The target was a cyclophilin-type PPIase domain-containing protein from Marchantiales, with this sequence: MESRTGSWMKMMMAGGRTEDSGGWQRVFLLAVVFCTARFCHAEIGSREDAFVGYSEKSYKKTVFPAPRHGNEFLIFSTRFGDIRVELLPESSPNAVKYMKSLVTQRLMDGCSFYRAEPAGPTIDEGRDSIRPGYALVQGGLYSCGRQETKNLHVETAVNNTKGAVSLITGTSEFFFNLEAHPEWDGSFSVFGKVVDIDSWNVLRRIVALPTRQEAHSSGTILRMLQSPVPFKTRLELPTPIQGS

The starting design was a 64-residue minibinder: MRKRKMSLEEILEQLKEYFKKNPDDLEEMLDDEFELEVFQYQMGFTDEEMEIAKKFMEELKKEM

Structure prediction before any mutation:
């Protein structure tokens, strides 16, 4: 784990982290604003069915700490199932407040996950090298034409560990960490965590969907979902104390 | 439809260097059939190429 994260830092610097002006980081993340808003027309058939065949063996290695009693959940409902995110208001109060406001105003309804980057070795088209995958699933208001600049101070109490959900600084976009990304710690507010294996399996299904590699003007190669995954959101109260 | 620029052998050589720097990724991938399917898709491997790559990675794991 630790050696893997160390090797990522130099590759991610080209992706925007070493530019203190924030230009590369914003350009890298905003570059996903490509012209693919017509997701409802593309029916990708065969890969979507493969998810049904996955065994439970693969997810037994992921440990999901029990949620803190009393925390609310942000639920992303997709055609593959729900992704339950424990909100972390004590750690990231402003990012949590913002994300909850998007839910209560229904501003995320009809938005999509539009970018999916696998973990592990990947190869970019047009390059002769293998790099670590960025290991994320990204969504937000860009996909539904409601993107906005949101200047929140970065809340750094929680690191970008596997399963952490981070708000992209300066934007209305967010991503799920599929692996730990210590090189991103201090750069994004972690507002939530994935809490169970069923949610994790939905994310794994999404990252297995067909993508198109698209070069951003910064030179970063992004993996954009050929058919974005629409979601609806809701807030869910803390799990009641056991009664049976 | 774009052709893959790197030959299978060129890819395997770079994978060797990658897994030396990221040894946990090798074990995680070989232990997870889902990760192997994603890897095959991302690399653009035919089933025959994937069988060769899988054997290569199994041998690499033994050396590490």
């Amino acid at each position: 784990m630790e050696s893997r994260t160390g090797s990522w830092m130099k590759m991610m610097m080209a992706g925007g982290r070493t530019e203190d002006s924030g230009g590369w980081q914003r350009v890298f993340l905003l570059a996903v604003v490509f012209c693919t808003a017509r997701f409802c027309h593309a029916e990708i058939g065969s890969r979507e069915d493969a998810f049904v065949g996955y065994s439970e063996k693969s997810y037994k290695k992921t440990v999901f700490p029990a949620p803190r009693h009393g925390n609310e959940f942000l639920i992303f409902s997709t055609r593959f199932g729900d992704i339950r995110v424990e909100l972390l208001p004590e750690s990231s109060p402003n990012a949590v407040k913002y994300m909850k406001s998007l839910v209560t105003q229904r501003l995320m309804d009809g938005c999509s996950f539009y970018r999916a980057e696998p973990a592990g070795p990947t190869i970019d088209e047009g390059r002769d090298s293998i790099r670590p995958g960025y290991a994320l699933v990204q969504g937000g208001l860009y996909s539904c034409g409601r993107q906005e600049t949101k200047n929140l101070h970065v809340e750094t109490a929680v690191n970008n560990t596997k399963g952490a959900v981070s708000l992209i600084t300066g934007t209305s976009e967010f991503f799920f960490n599929l692996e730990a990304h210590p090189e991103w710690d201090g750069s994004f507010s972690v507002f939530g965590k994935v809490v169970d294996i069923d949610s994790w399996n939905v994310l794994r299904r999404i990252v297995a969907l067909p993508t198109r590699q698209e070069a951003h003007s910064s030179g970063t190669i992004l993996r954009m979902l050929q058919s974005p995954v629409p979601f609806k959101t809701r807030l869910e109260l803390p799990t009641p104390i056991q009664g049976s | 439809m774009r052709k893959r620029k790197m030959s299978l052998e060129e890819i395997l050589e770079q994978l060797k260097e990658y897994f030396k720097k990221n040894p946990d990724d090798l074990e995680e991938m070989l232990d997870d059939e889902f990760e192997l399917e994603v890897f095959q898709y991302q690399m653009g491997f035919t089933d025959e190429e994937m069988e060769i790559a899988k054997k290569f990675m199994e041998e690499l794991k033994k050396e590490m």

The structures and binding outcomes that follow were all computed, with no measured affinities behind them.

The site had two main parts. Binder helices 1 and 3 gathered around a target loop running from P118 to P132, including the nonpolar P121, I123 and I130. Helix 3 and the loop before it also met a neighbouring patch formed by target R204, A208, P210, T211 and R223. Each variant was made from the best design so far and compared with it.

Q14T+D32H greatly reduced predicted binding. Binder Q14 had hydrogen-bonded to the backbone of target D128 and I130, and binder D32 had formed a salt bridge with target R204. The variant could not be placed reliably on the target. Losing the acid beside R204 was a plausible cause, though the shorter threonine may have contributed.

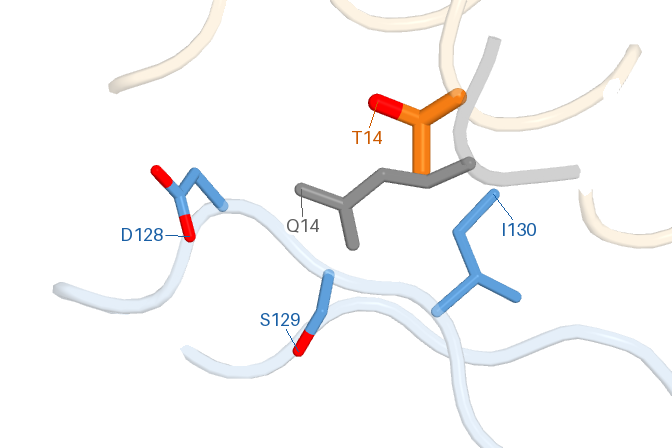
Q14T beside target D128, S129 and I130, with the old side chain in gray, the new one in orange and target residues in blue. The close-ups each come from a single predicted structure, whose polar contacts are dashed; the text counts only contacts that most of the models share.

L15K+D24T+E28D was predicted to be severely damaging, and gave no trustworthy model of the complex. Binder D24 and E28 had made no lasting contacts, whereas L15 had rested against target P121 and I130. Suspicion therefore fell on the lysine, since burying a charge against nonpolar groups is costly.

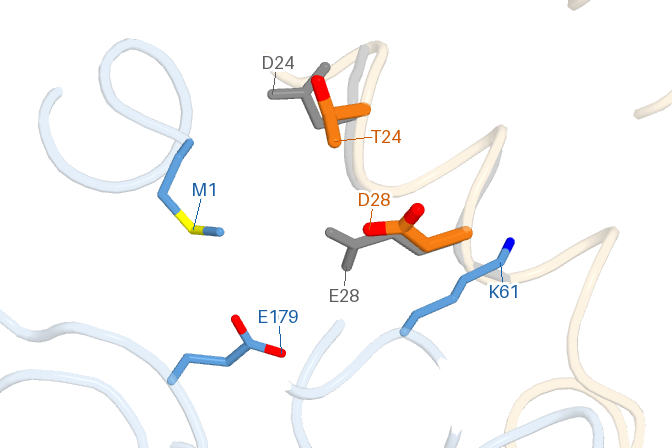
E28D and D24T, with the variant overlaid on the earlier pose and target M1, K61 and E179 drawn.

With Y18K+E37K, predicted binding was reduced. The binder's Y18 had lain against target P121 and P132, as aromatic rings often do with prolines, but lysine held neither. The binder moved, and its F19 and M29 also left P121. Position 37 had no stable contact in either form, which pointed to the lost ring.

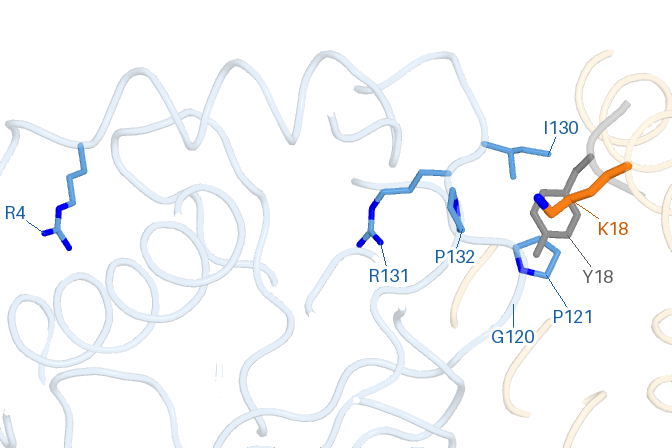
Y18K with target residues including G120, P121, I130 and P132.

D31Y+V38E was predicted to diminish binding. Binder position 31 traded a salt bridge with target K61 for a glancing contact with S55. At binder position 38, glutamate kept valine's contact with target P118 but lost A208, perhaps because a charge suited that nonpolar spot poorly. The bridge from binder E35 to target R204 also broke.

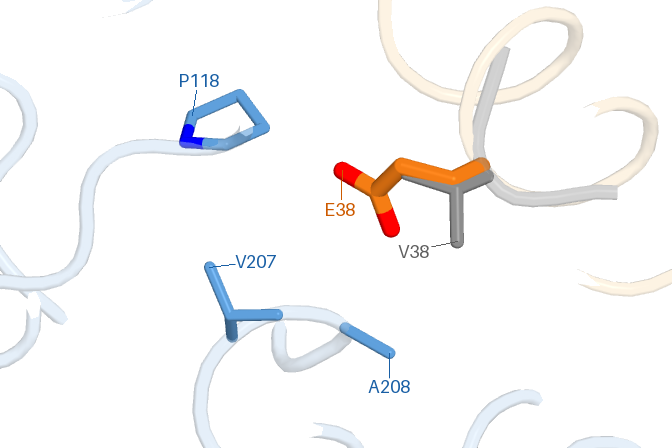
V38E with target P118, V207 and A208, the old binder overlaid on the new pose.

I11V+Q42S improved predicted binding. Binder residue 11 only grazed target I123 and I130, before and after. Serine gave up glutamine's contacts with target P118 and R223, but its backbone hydrogen-bonded to that of target I123, and binder Y41 gained a hydrogen bond to target T211. The smaller side chain may have let helix 3 settle against the loop. Both mutations were carried forward.

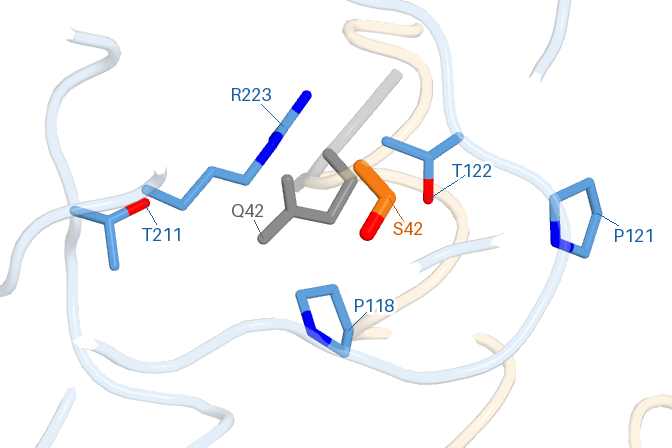
Q42S among target P118, P121, T122, T211 and R223.

K5N+F34I was predicted to be advantageous. Binder K5 had simply leaned on target G126, whereas asparagine hydrogen-bonded to its backbone, which a glycine leaves accessible. Isoleucine stayed against target R204 but lacked phenylalanine's contact with A208. Either mutation could have supplied the gain, and both were kept.

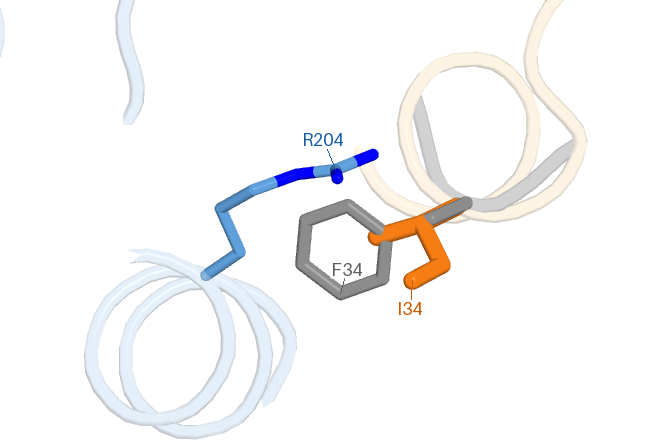
F34I beside target R204, the old binder overlaid on the new pose.

For F19R+D32E, the prediction was reduced binding. Glutamate preserved the salt bridge to target R204, but arginine abandoned phenylalanine's contact with target P121. Thinner nonpolar cover over that proline seemed the likelier cause, even though binder Y18 picked up target I130 and P132.

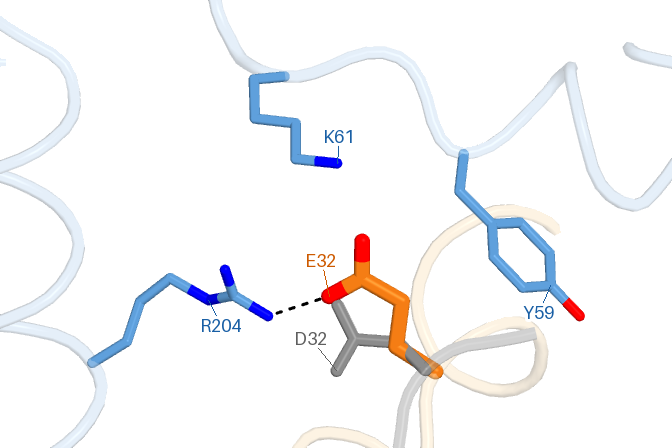
D32E with target Y59, K61 and R204.

Q14V+Y18I+S42A left predicted binding essentially unchanged. Valine lost glutamine's hydrogen bonds to the target loop, isoleucine left target G120 and P121, and both lay against I130. Alanine retained the backbone bond to target I123 and added contacts with P118 and R223, while binder N5 engaged target D128. Gains may have balanced losses, and the Q14 hydrogen bonds appeared dispensable in this setting. The variant was not adopted.

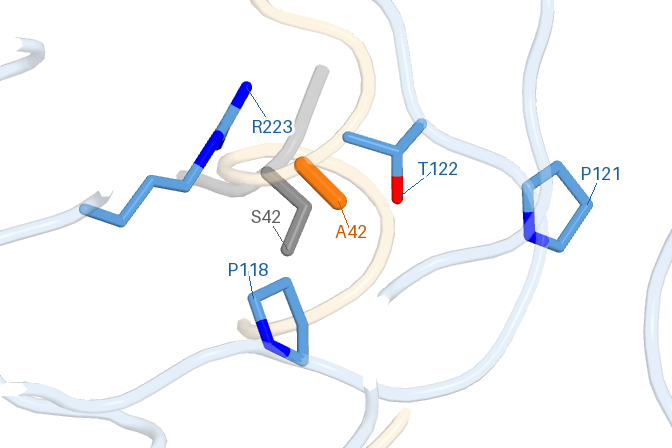
S42A among target P118, P121, T122 and R223.

F19W+I34F+M43F was predicted to diminish binding sharply. All three larger side chains kept their predecessors' partners, and F34 regained target A208. However, the binder shifted, and its S42 lost both target T122 and the backbone bond to I123. Extra bulk around target P121, from binder W19 and F43, may have pushed helix 3 out of position.

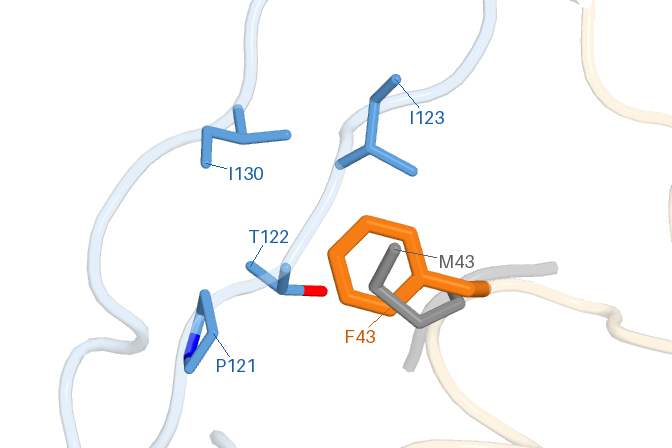
M43F with target P121, T122, I123 and I130.

Y18H+E28K reduced predicted binding. Histidine still met target P121 but no longer G120, and lysine lost glutamate's faint contacts with target S58 and K60. Binder E35 also parted from target R204. A smaller, more polar ring on the proline, or repulsion between the new lysine and K60, could have been responsible.

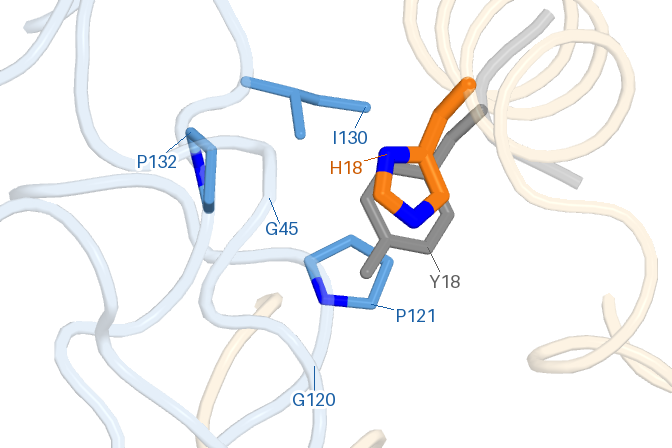
Y18H with target residues including G120, P121, I130 and P132.

R2Y+D24N+S42E was predicted to boost binding. Binder position 2 exchanged a salt bridge with target E125 for contact with T211 and Q213, including a hydrogen bond to T211. Glutamate at binder position 42 lost the backbone bond to target I123, but lay against P118, hydrogen-bonded to T122 and paired its charge with R223. Position 24 remained peripheral, so the other two mutations probably mattered more. All three passed into the best design so far.

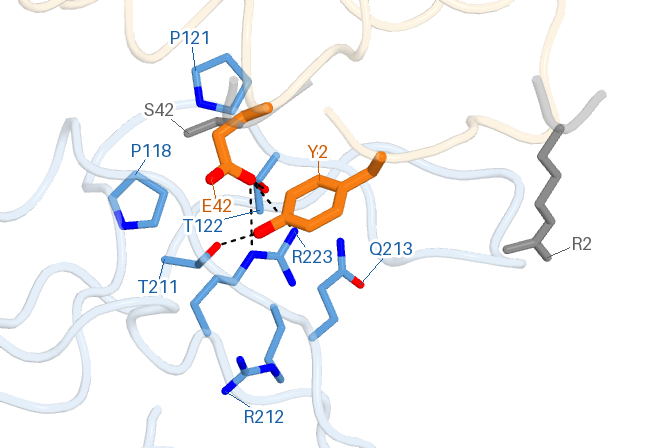
S42E and R2Y with target residues including P118, T122, T211, Q213 and R223.

E28F+Y41F was predicted to be tolerated, with no clear gain, and was set aside. Binder F28 kept the contact with target Y59 and added K60. Without its hydroxyl, binder residue 41 lost a hydrogen bond to the target T211 backbone, yet it sat against P210 and T211, suggesting that the ring did much of the work.

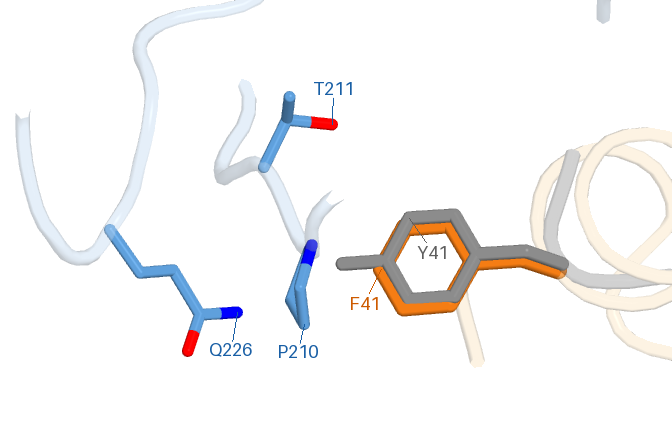
Y41F beside target P210, T211 and Q226.

With M6Y+D25P, predicted binding was reduced. Tyrosine lost methionine's contact with target S129 but hydrogen-bonded to the backbone of R127 and D128, and proline removed a negative charge near target E48. These contacts did not explain the decline. Proline may have disturbed binder helix 2, since it cannot donate a backbone hydrogen bond.

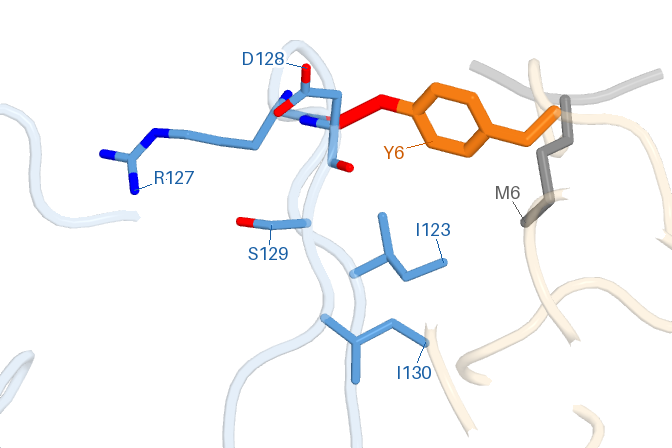
M6Y with target I123, R127, D128, S129 and I130.

V38F+E42Y was predicted to be highly damaging. Phenylalanine met target A208, as valine had. Tyrosine reached the backbone of target V207 but gave up the hydrogen bond to T122 and the salt bridge with R223. The lost charge pair and crowding by two new rings were both plausible causes.

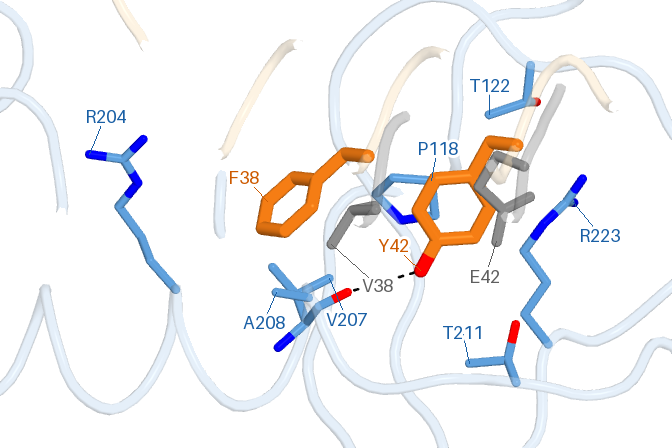
E42Y and V38F with target residues including P118, T122, V207, A208 and R223.

After Y2H+E28L, predicted binding was about unchanged. Histidine hydrogen-bonded to target T211 and Q213 and rested against both, so another polar ring seemed able to replace tyrosine. At binder position 28, the contact moved from target Y59 to S58. Neither mutation was retained.

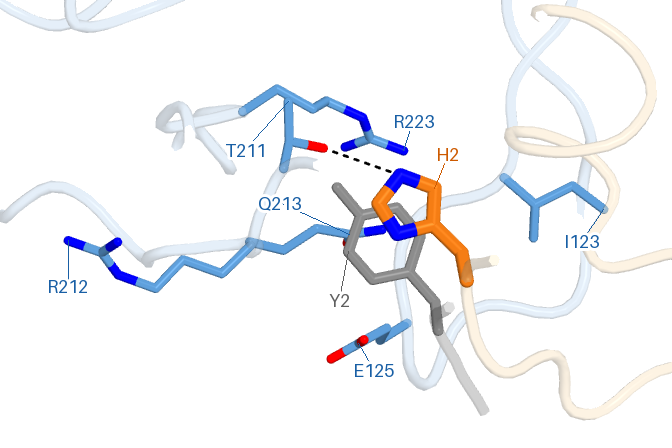
Y2H with target residues including T211, R212 and Q213.

Y2F+E42F was predicted to diminish binding. Lacking a hydroxyl, binder F2 left target T211 and Q213 for I123 and E125. Binder F42 touched target P118, T122 and R223 and made backbone hydrogen bonds to the loop, but could form no salt bridge. Those contacts apparently did not make up for the polar groups lost at the two positions.

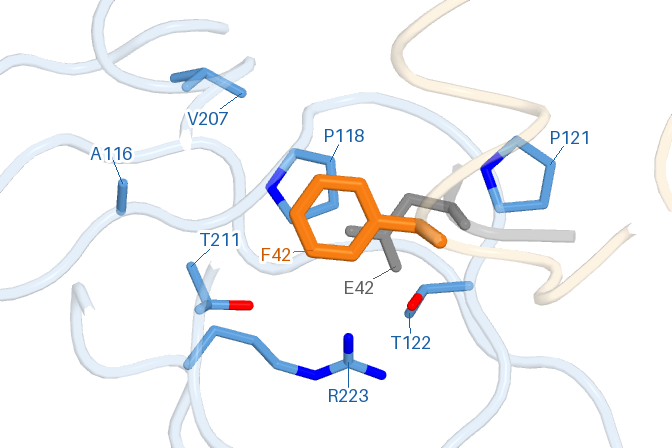
E42F with target residues including P118, T122 and R223.

Y2Q+N22Y+E42N reduced predicted binding. Glutamine hydrogen-bonded to target I123 and Q213 but let go of T211, and the short, neutral asparagine lost target T122 and R223. Binder Y41 also slipped off target P210. Together these losses seemed to outweigh a new contact between binder Y22 and target P132.

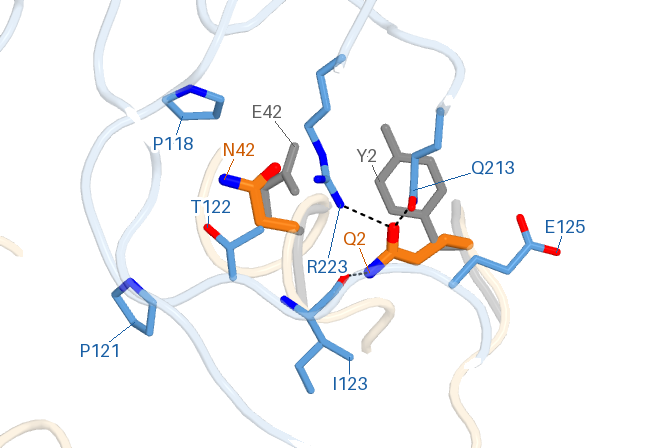
E42N and Y2Q with target residues including P118, T122, I123, Q213 and R223.

The best design overall carried R2Y+K5N+I11V+D24N+F34I+Q42E. Its interface was modelled with confidence, and its predicted binding was greatly improved over the start.

Its sequence was: MYKRNMSLEEVLEQLKEYFKKNPNDLEEMLDDEIELEVFQYEMGFTDEEMEIAKKFMEELKKEM

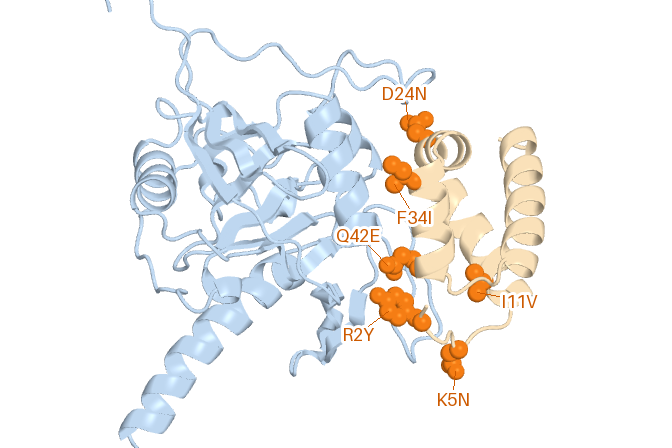
The whole final complex, with the target in pale blue, the binder in pale orange and side chains that differ from the start as orange spheres.

For this target, the predictions favored a close nonpolar wrap around target P121, I123 and I130, supplied by binder M6, L15, Y18, F19, F39 and M43. On the neighbouring patch they favored aspartate at binder position 32 facing target R204, compact nonpolar residues at 34 and 38, and an aromatic ring at 41 against target P210. The best combination also had glutamate at 42, reaching target T122 and R223, and a hydrogen-bonding ring, tyrosine or histidine, at 2 beside target T211 and Q213.

Because mutations always came in groups, these preferences remained inferences. With that caution, the predictions argued against positive charges at binder positions 15, 18 and 19, extra bulk at 19 and 43, charge or bulk at 38, aromatic rings at 42, and proline within helix 2.